One phenylalanine stood out on this target, an integron gene cassette protein from Erythrobacter: it sat on a strand where side chains from all along the starting 70-residue minibinder converged. Every structure and binding effect here came from prediction, so treat them as reasonable guesses rather than measurements.

Target: MADYLGKQLKSDEMIDLLETHALEVVYHFDHFHEGAPDEYRITDASAGFEMLLDESQKVRTVFCYVSAEGGISAIDPAIVGVPFLHSIAEVEATGRTMECEFSSKEGIEFLGRELSWAKLTFGARAWHYEFENAALRKVTLMEGWSAP

Starting binder: ELFKVDPDVDEDSKKVIKKFEKLIKKIIERGSFIFINDEVKRFIKKYKKNKKIVKLLKKFEKELEKKFFN

The predicted pose of the binder on its target:
Amino acid sequence: MADYLGKQLKSDEMIDLLETHALEVVYHFDHFHEGAPDEYRITDASAGFEMLLDESQKVRTVFCYVSAEGGISAIDPAIVGVPFLHSIAEVEATGRTMECEFSSKEGIEFLGRELSWAKLTFGARAWHYEFENAALRKVTLMEGWSAP
Amino acid sequence: ELFKVDPDVDEDSKKVIKKFEKLIKKIIERGSFIFINDEVKRFIKKYKKNKKIVKLLKKFEKELEKKFFN
């Protein structure tokens, strides 16, 4: 999945992906709200991933569902293309090895859920790891995104 | 209730707050909460002509930013 970051929708790699998985590209726009950028979404609920493409039709975000949620199955770890790290400490250690920027937040209580995250940032790319009750639940792969 | 709301808030504002709460729940469930700030900004722009609602939603935006990132 990581190798799709920055690929054009018309690229050979993206065409092969869409055809092999029989996926549809859903165009989302919000013209009456003025200033919301157009985006394109690809969802493979059975394979456990989603993609967001920017207004230029480049893949900027890949959501990898480690835990099944929202009608989307759990992804096979083998197709993600980045290490599955199972704690904030493991993400931090990996960040030191890769000499990249590390950030995290723990103790997020929201709607009865106990959430945390850790993020590795290197150049224009980031790997974001979400945890619930200290278990990895989601990995988000990003390119061209400005960190908060 | 996710956010504290003044009991004197009008019914239209209450409806917007419920839509906002549904948005935040959906972002956590599907997609990623790393984009919560971006999604909230887009949502607030939908109501840019209603200064009362924008002020209320910007208060919630600050609470969410503190909760998830600070």
């Amino acid at each position: 999945m990581a190798d799709y970051l920055g690929k054009q929708l018309k690229s050979d790699e993206m065409i092969d992906l869409l055809e092999t998985h029989a996926l549809e590209v859903v165009y989302h726009f919000d013209h009456f709200h003025e200033g919301a950028p157009d985006e394109y979404r690809i969802t493979d609920a059975s394979a456990g991933f989603e993609m967001l493409l920017d207004e230029s039709q480049k893949v900027r975000t890949v959501f990898c569902y480690v835990s099944a949620e929202g009608g989307i199955s759990a992804i096979d770890p083998a197709i993600v293309g980045v290490p599955f790290l199972h704690s904030i400490a493991e993400v931090e250690a990996t960040g030191r090895t890769m000499e990249c920027e590390f950030s995290s937040k723990e103790g997020i209580e929201f709607l009865g859920r106990e959430l945390s995250w850790a993020k590795l940032t290197f150049g224009a790319r980031a790997w974001h790891y979400e945890f619930e009750n200290a278990a990895l639940r989601k990995v988000t792969l990003m390119e061209g995104w400005s960190a908060p | 209730e996710l956010f504290k709301v003044d009991p004197d808030v009008d019914e239209d504002s209450k409806k917007v707050i419920k839509k906002f709460e549904k948005l935040i729940k959906k972002i956590i469930e599907r997609g990623s909460f790393i984009f919560i700030n971006d999604e909230v900004k887009r949502f607030i722009k939908k109501y840019k002509k209603n200064k009362k609602i924008v002020k209320l939603l910007k208060k919630f935006e600050k609470e969410l930013e503190k909760k998830f990132f600070n």

That residue was the target's Phe110, covered by the binder's Leu2, Ile24, Ile28, Lys67 and Phe68. The binder's stretch from Glu29 to Phe35 ran across neighboring strands. Each round changed the incumbent, meaning the best binder so far.

Round 1 changed arginine 30 to methionine, which was predicted to be detrimental to binding. At the end of helix 1, Arg30 had formed a salt bridge with the target's Glu50, hydrogen-bonded to Thr43 and rested on Ile72. Met30 offered only a backbone bond to the target's Tyr65. The polar contacts were probably worth the cost of sitting near the target's positive Arg41. The starting design stayed.

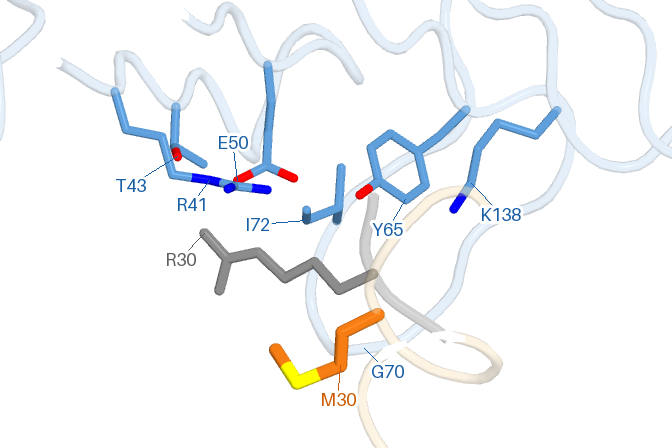
Arginine 30 to methionine near the target's Arg41, Thr43 and Glu50, with the old side chain gray, the new one orange and target residues blue. Throughout, dashed lines are the polar contacts of just the one model drawn; the text follows the consensus of the predictions, so the two can differ.

In round 2, serine 32 to valine with asparagine 37 to aspartate was very harmful to modelled binding. Ser32, in the loop after helix 1, had hydrogen-bonded to the target's Glu130 and touched Phe63 and Thr140. Val32, with no hydroxyl, kept only Phe63, and the binder's Arg30 lost its Thr43 bond. Position 37 hardly reached the target either way, so I suspected the valine, though the pair was never separated. Both were dropped.

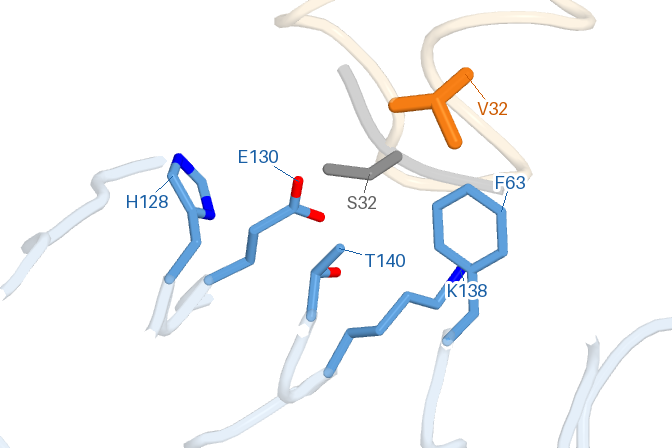
Serine 32 to valine among the target's Phe63, Glu130 and Thr140.

Round 3 tried phenylalanine 69 to glutamate, and the predicted effect was detrimental. Phe69, ending helix 3, had lain against the target's Trp117 and Pro148. The glutamate paired with the target's Lys105 instead. An exposed salt bridge apparently could not replace the ring's packing, so Phe69 stayed.

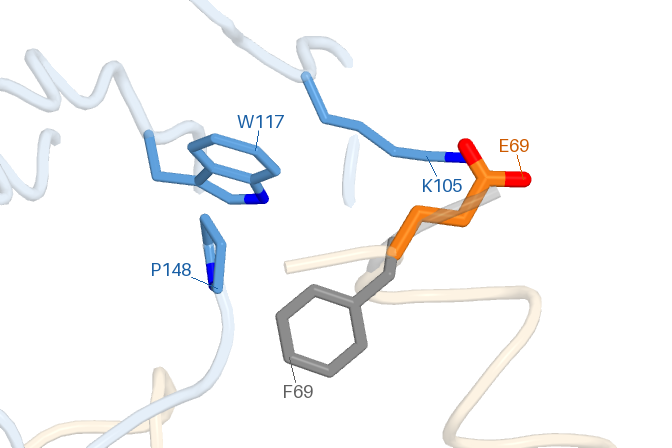
Phenylalanine 69 to glutamate beside the target's Lys105, Trp117 and Pro148.

Round 4 combined glutamate 29 to arginine with isoleucine 34 to glutamate, and there was reason to expect much weaker binding. Glu29 in helix 1 had leaned on the target's Glu69 and Gly70, and Ile34 in helix 2 on His128 and Met142. The variant could not be placed reliably, leaving no way to divide the blame. It was discarded.

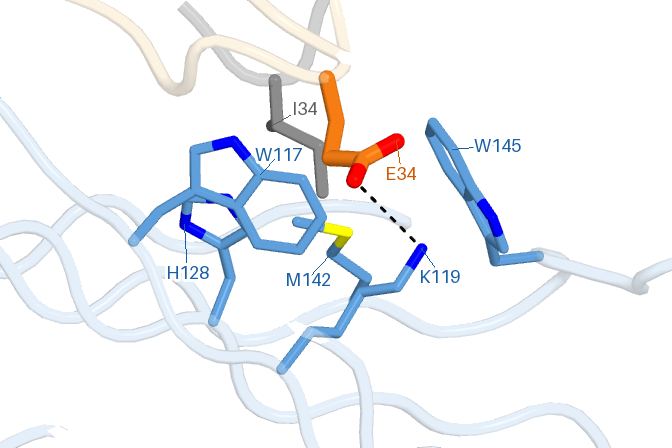
Isoleucine 34 to glutamate near the target's Lys119, His128 and Met142.

Serine 32 to isoleucine plus phenylalanine 69 to tyrosine, in round 5, likely made a looser binder than the incumbent. Ile32 only grazed the target's Glu130, and the binder's Arg30 again lost its Thr43 bond, suggesting that branched side chains fit this loop poorly. Tyr69 kept the target's Pro148 and gained a backbone bond to Lys105 but left Trp117. Either change could have hurt, and neither was kept.

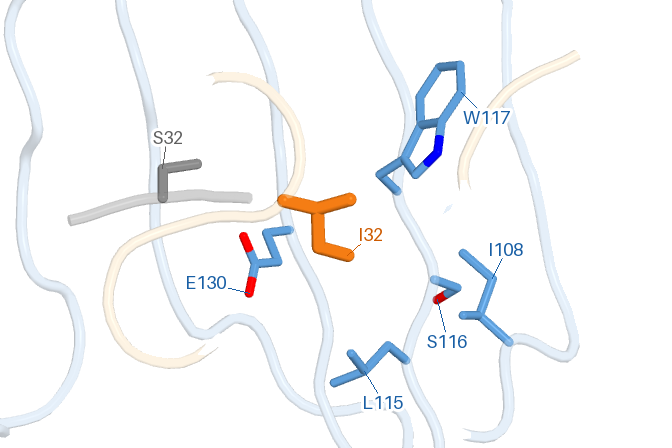
Serine 32 to isoleucine near the target's Trp117 and Glu130, with the old binder laid onto the new pose.

Round 6 trimmed isoleucine 28 to valine, which was computed to be beneficial. Both versions of this helix 1 residue packed against the target's Phe110 and made a backbone bond to Arg137, while the binder's Lys67 came off Phe110. The contacts did not explain the gain, though a smaller side chain may have fitted this crowded spot more easily. The Val28 design became the incumbent.

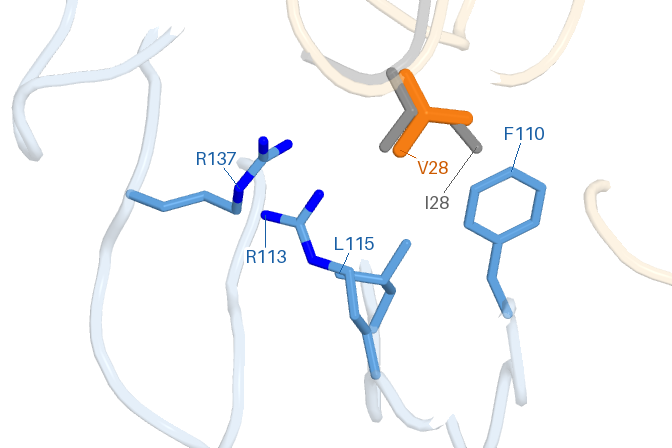
Isoleucine 28 to valine beside the target's Phe110 and Arg137.

In round 7, glutamate 39 to lysine was predicted to be inconsequential. The binder's Glu39, in helix 2, had no stable partner. The lysine formed a salt bridge with the target's own Glu39 but also approached its Arg41, so attraction and repulsion may have cancelled. The incumbent stood.

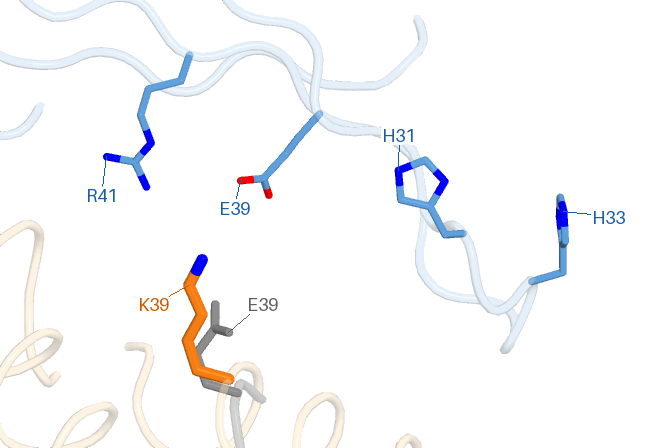
Glutamate 39 to lysine near the target's Glu39 and Arg41.

The computed effect of round 8, phenylalanine 33 to glutamate, was severely detrimental. Phe33, opening helix 2, had nestled against the target's Leu115, Trp117 and Glu130, and without it no dependable complex emerged. The substitution presumably removed a hydrophobic anchor while putting one carboxylate next to another. Phe33 stayed.

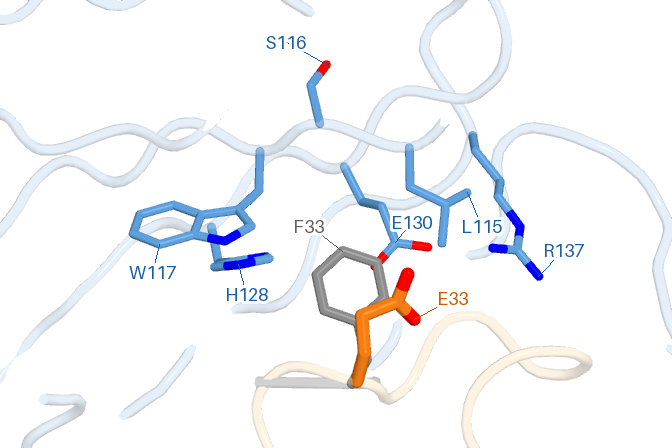
Phenylalanine 33 to glutamate among the target's Leu115, Trp117 and Glu130.

Round 9 paired glutamate 29 to aspartate with phenylalanine 68 to leucine, and much weaker binding was expected. The shorter Asp29 gained a salt bridge to the target's Arg113 but lost the packing on Glu69 and Gly70 and a backbone bond to Lys138. In helix 3, Leu68 still reached the target's Phe110 but no longer Ile108, and the binder's Lys67 lost its hold on that strand. Either shortening could have been responsible, and both were dropped.

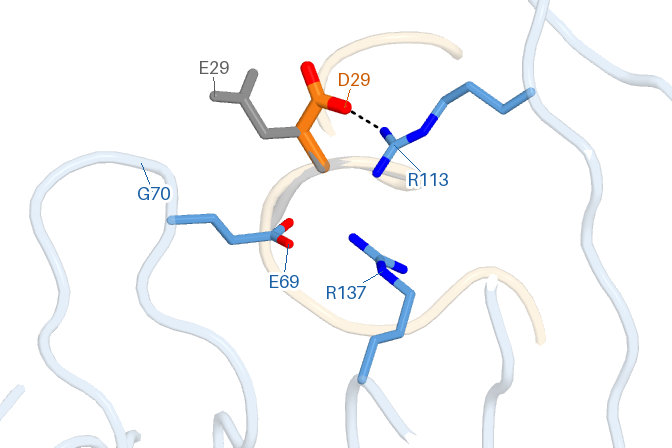
Glutamate 29 to aspartate near the target's Glu69, Gly70 and Arg113.

Glutamate 1 to tyrosine, in round 10, likely loosened binding relative to the incumbent. This terminal residue merely brushed the target's Leu111 before and after, so the contacts gave no explanation. Glu1 was retained.

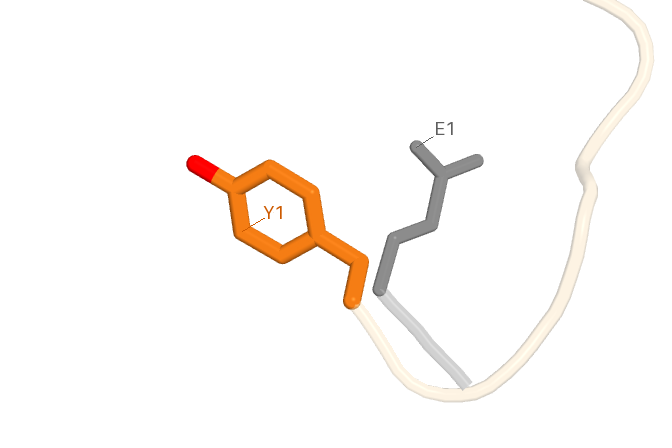
Glutamate 1 to tyrosine, with no target residue close enough to draw.

Round 11 brought isoleucine 34 to aspartate and arginine 42 to tyrosine, together predicted to be beneficial. Asp34 gave up the target's Trp145 but kept His128 and Met142 and added a salt bridge to Lys119. Further along helix 2, Arg42 had touched the target's His33, whereas Tyr42 lay across the loop residues Gly35, Ala36 and Pro37, a natural resting place for a flat ring. The binder's Phe33 also gained the target's His128. Neither substitution could be credited alone, and both joined Val28 in the new incumbent.

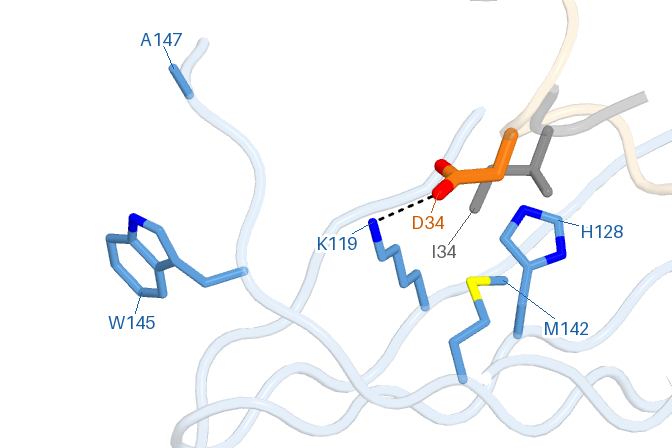
Isoleucine 34 to aspartate beside the target's Lys119, His128 and Met142.

In round 12, lysine 25 to isoleucine with glutamate 29 to arginine was very harmful to predicted binding. Ile25, in helix 1, touched the target's Leu111 just as the lysine had. Arg29 lost the target's Glu69, Gly70 and Lys138, making only a backbone bond to Arg137, and the binder's Arg30 lost its bonds to Arg41 and Thr43. That pointed toward position 29 without proving it. The incumbent held.

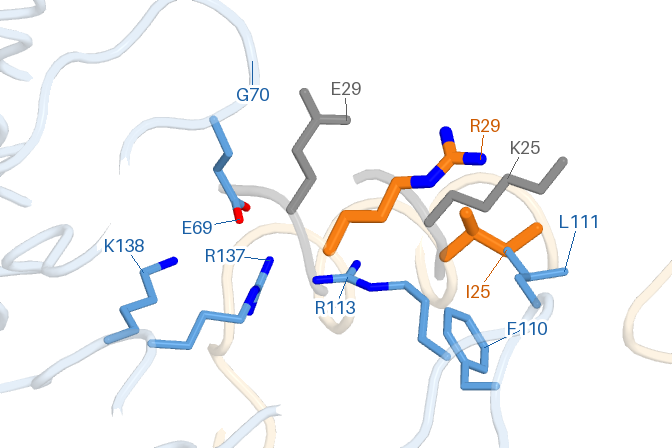
Glutamate 29 to arginine and lysine 25 to isoleucine near the target's Glu69, Gly70 and Leu111.

Round 13 tested valine 28 to leucine with tyrosine 42 to leucine, and the modelled effect was strongly detrimental. Leu28 kept the valine's contacts, but Leu42 only skimmed the target's His33 and Ala36, and the binder's Phe33 slipped off His128. Losing the ring's coverage of the loop was a plausible cause, as was extra bulk at 28. Neither was adopted.

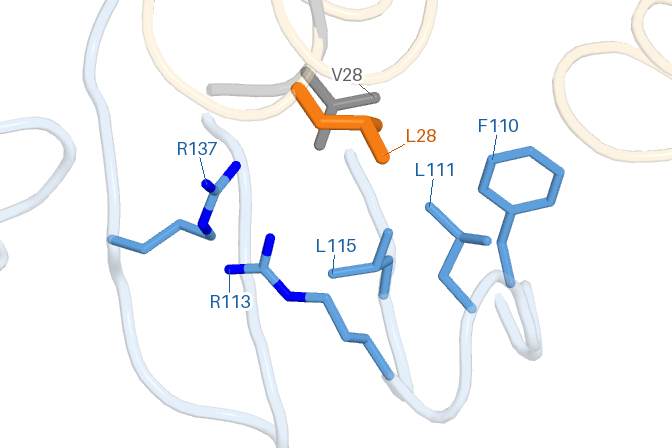
Valine 28 to leucine beside the target's Phe110 and Arg137.

With phenylalanine 33 to tyrosine and aspartate 34 to serine in round 14, there was reason to expect far weaker binding. Tyr33 preserved the ring's contacts and added a hydrogen bond to the backbone of the target's Ser116. Ser34 kept the target's His128 but lost Met142 and the Lys119 salt bridge. The serine looked the likelier culprit, although burying a new hydroxyl can also be costly. Both were dropped.

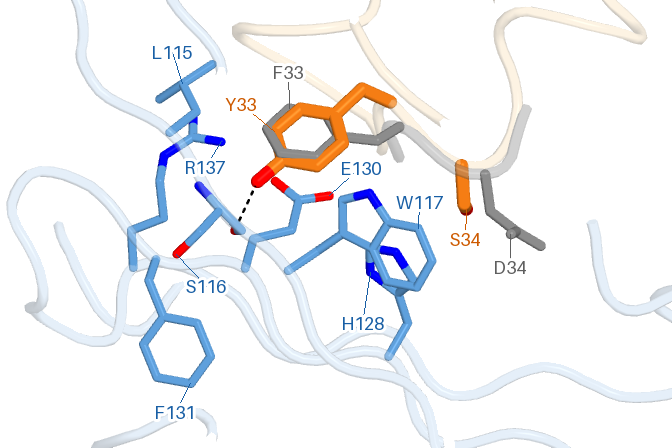
Phenylalanine 33 to tyrosine and aspartate 34 to serine near the target's Ser116, Trp117 and His128.

Round 15, lysine 45 to arginine plus phenylalanine 69 to valine, likely gave a much looser binder. Position 45, in helix 2, stayed at the fringe of the target's loop around Glu34. Val69 scarcely reached the target's Trp117, so this contact had now faded with glutamate, tyrosine and valine alike, which suggested that it mattered. The incumbent was unchanged.

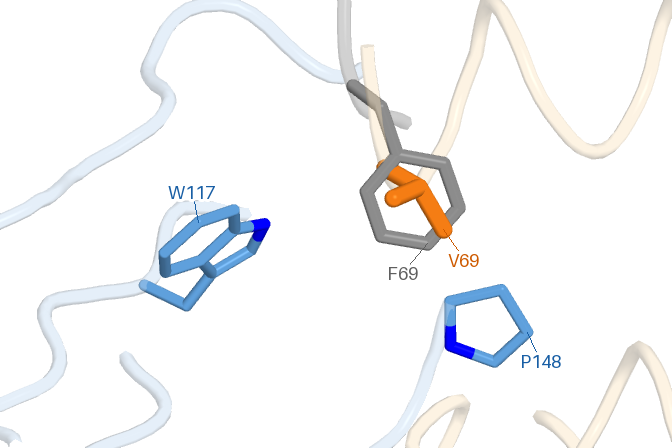
Phenylalanine 69 to valine near the target's Trp117 and Pro148.

Round 16 swapped lysine 46 to arginine, which was predicted to be neutral. The lysine, in helix 2, had grazed the target's Phe32 and His33, and the arginine settled onto Phe32. Closer contact at this edge, with the same charge, apparently added little. Lys46 stayed.

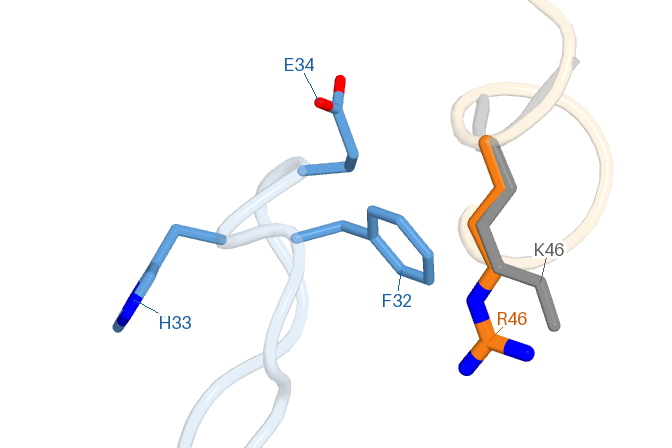
Lysine 46 to arginine beside the target's Phe32, His33 and Glu34.

In round 17, tyrosine 42 to tryptophan with phenylalanine 43 to arginine was harmful to computed binding. Trp42 covered the target's Gly35 and Ala36 but missed Pro37. Arg43 reached the target's Phe32, whereas Phe43 had no lasting partner. The bigger ring may have fitted less well, or Phe43 may have supported the binder's own fold. The pair was set aside.

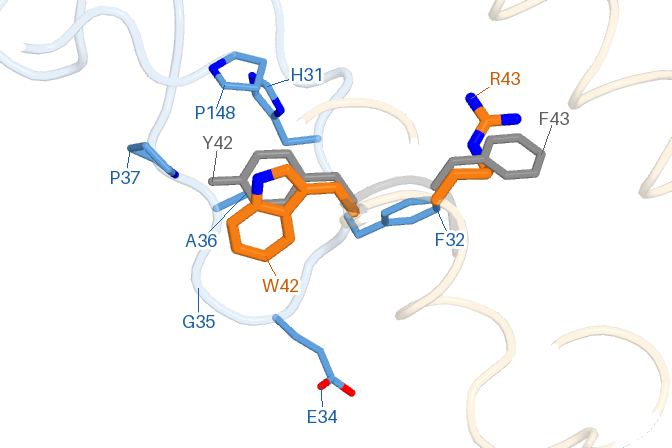
Tyrosine 42 to tryptophan and phenylalanine 43 to arginine along the target's Phe32, Gly35, Ala36 and Pro37.

The predicted effect of round 18, glutamate 29 to lysine with lysine 48 to tyrosine, was severely detrimental, and no trustworthy binding arrangement was found. Glu29 had hydrogen-bonded to the backbone of the target's Gly70, and Lys48, in a binder loop, had formed a salt bridge with the target's Glu34. Lysine cannot accept a hydrogen bond through its side chain and tyrosine has no positive charge, so either could have contributed. The incumbent remained.

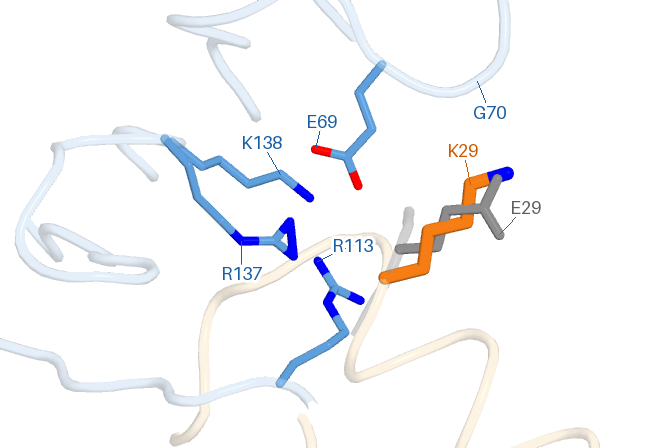
Glutamate 29 to lysine near the target's Glu69, Gly70 and Lys138.

The best design overall was the one from round 11, carrying isoleucine 28 to valine, isoleucine 34 to aspartate and arginine 42 to tyrosine. It was predicted to bind far better than the start, with a confidently modelled interface.

Final binder: ELFKVDPDVDEDSKKVIKKFEKLIKKIVERGSFDFINDEVKYFIKKYKKNKKIVKLLKKFEKELEKKFFN

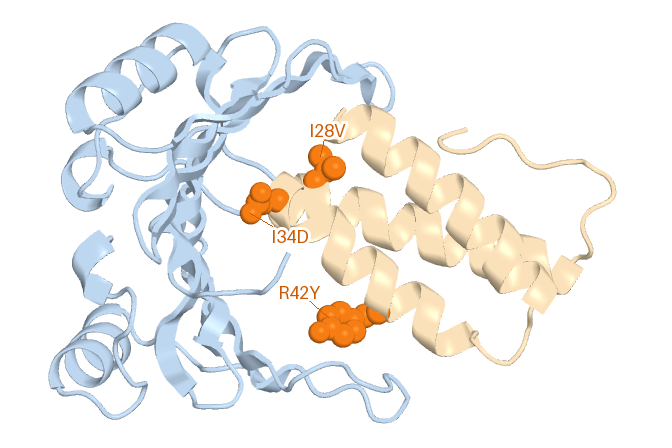
The final complex, with the target pale blue, the binder pale orange and side chains that differ from the start as orange spheres.

For this target, the predictions favored hydrophobic cover over its Phe110, with a compact valine at binder position 28 and phenylalanine at 68. They also favored binder phenylalanines at 33, against the target's Leu115 and Trp117, and at 69, against Trp117, where acidic replacements fared poorly. The binder's Phe35 rested on the target's Thr61 and Phe63 but was never varied.

Among the binder's polar positions, the predictions preferred arginine at 30 for the target's Thr43 and Glu50, and a small serine at 32. Aspartate at 34, facing the target's Lys119, was favored together with tyrosine at 42 on its Gly35 to Pro37 loop. Every design that replaced the binder's Glu29 fell sharply despite the like charge nearby, although each carried a second substitution. On these predictions, I would avoid positive side chains at 29, branched ones at 32, and trading aromatic packing for a surface salt bridge.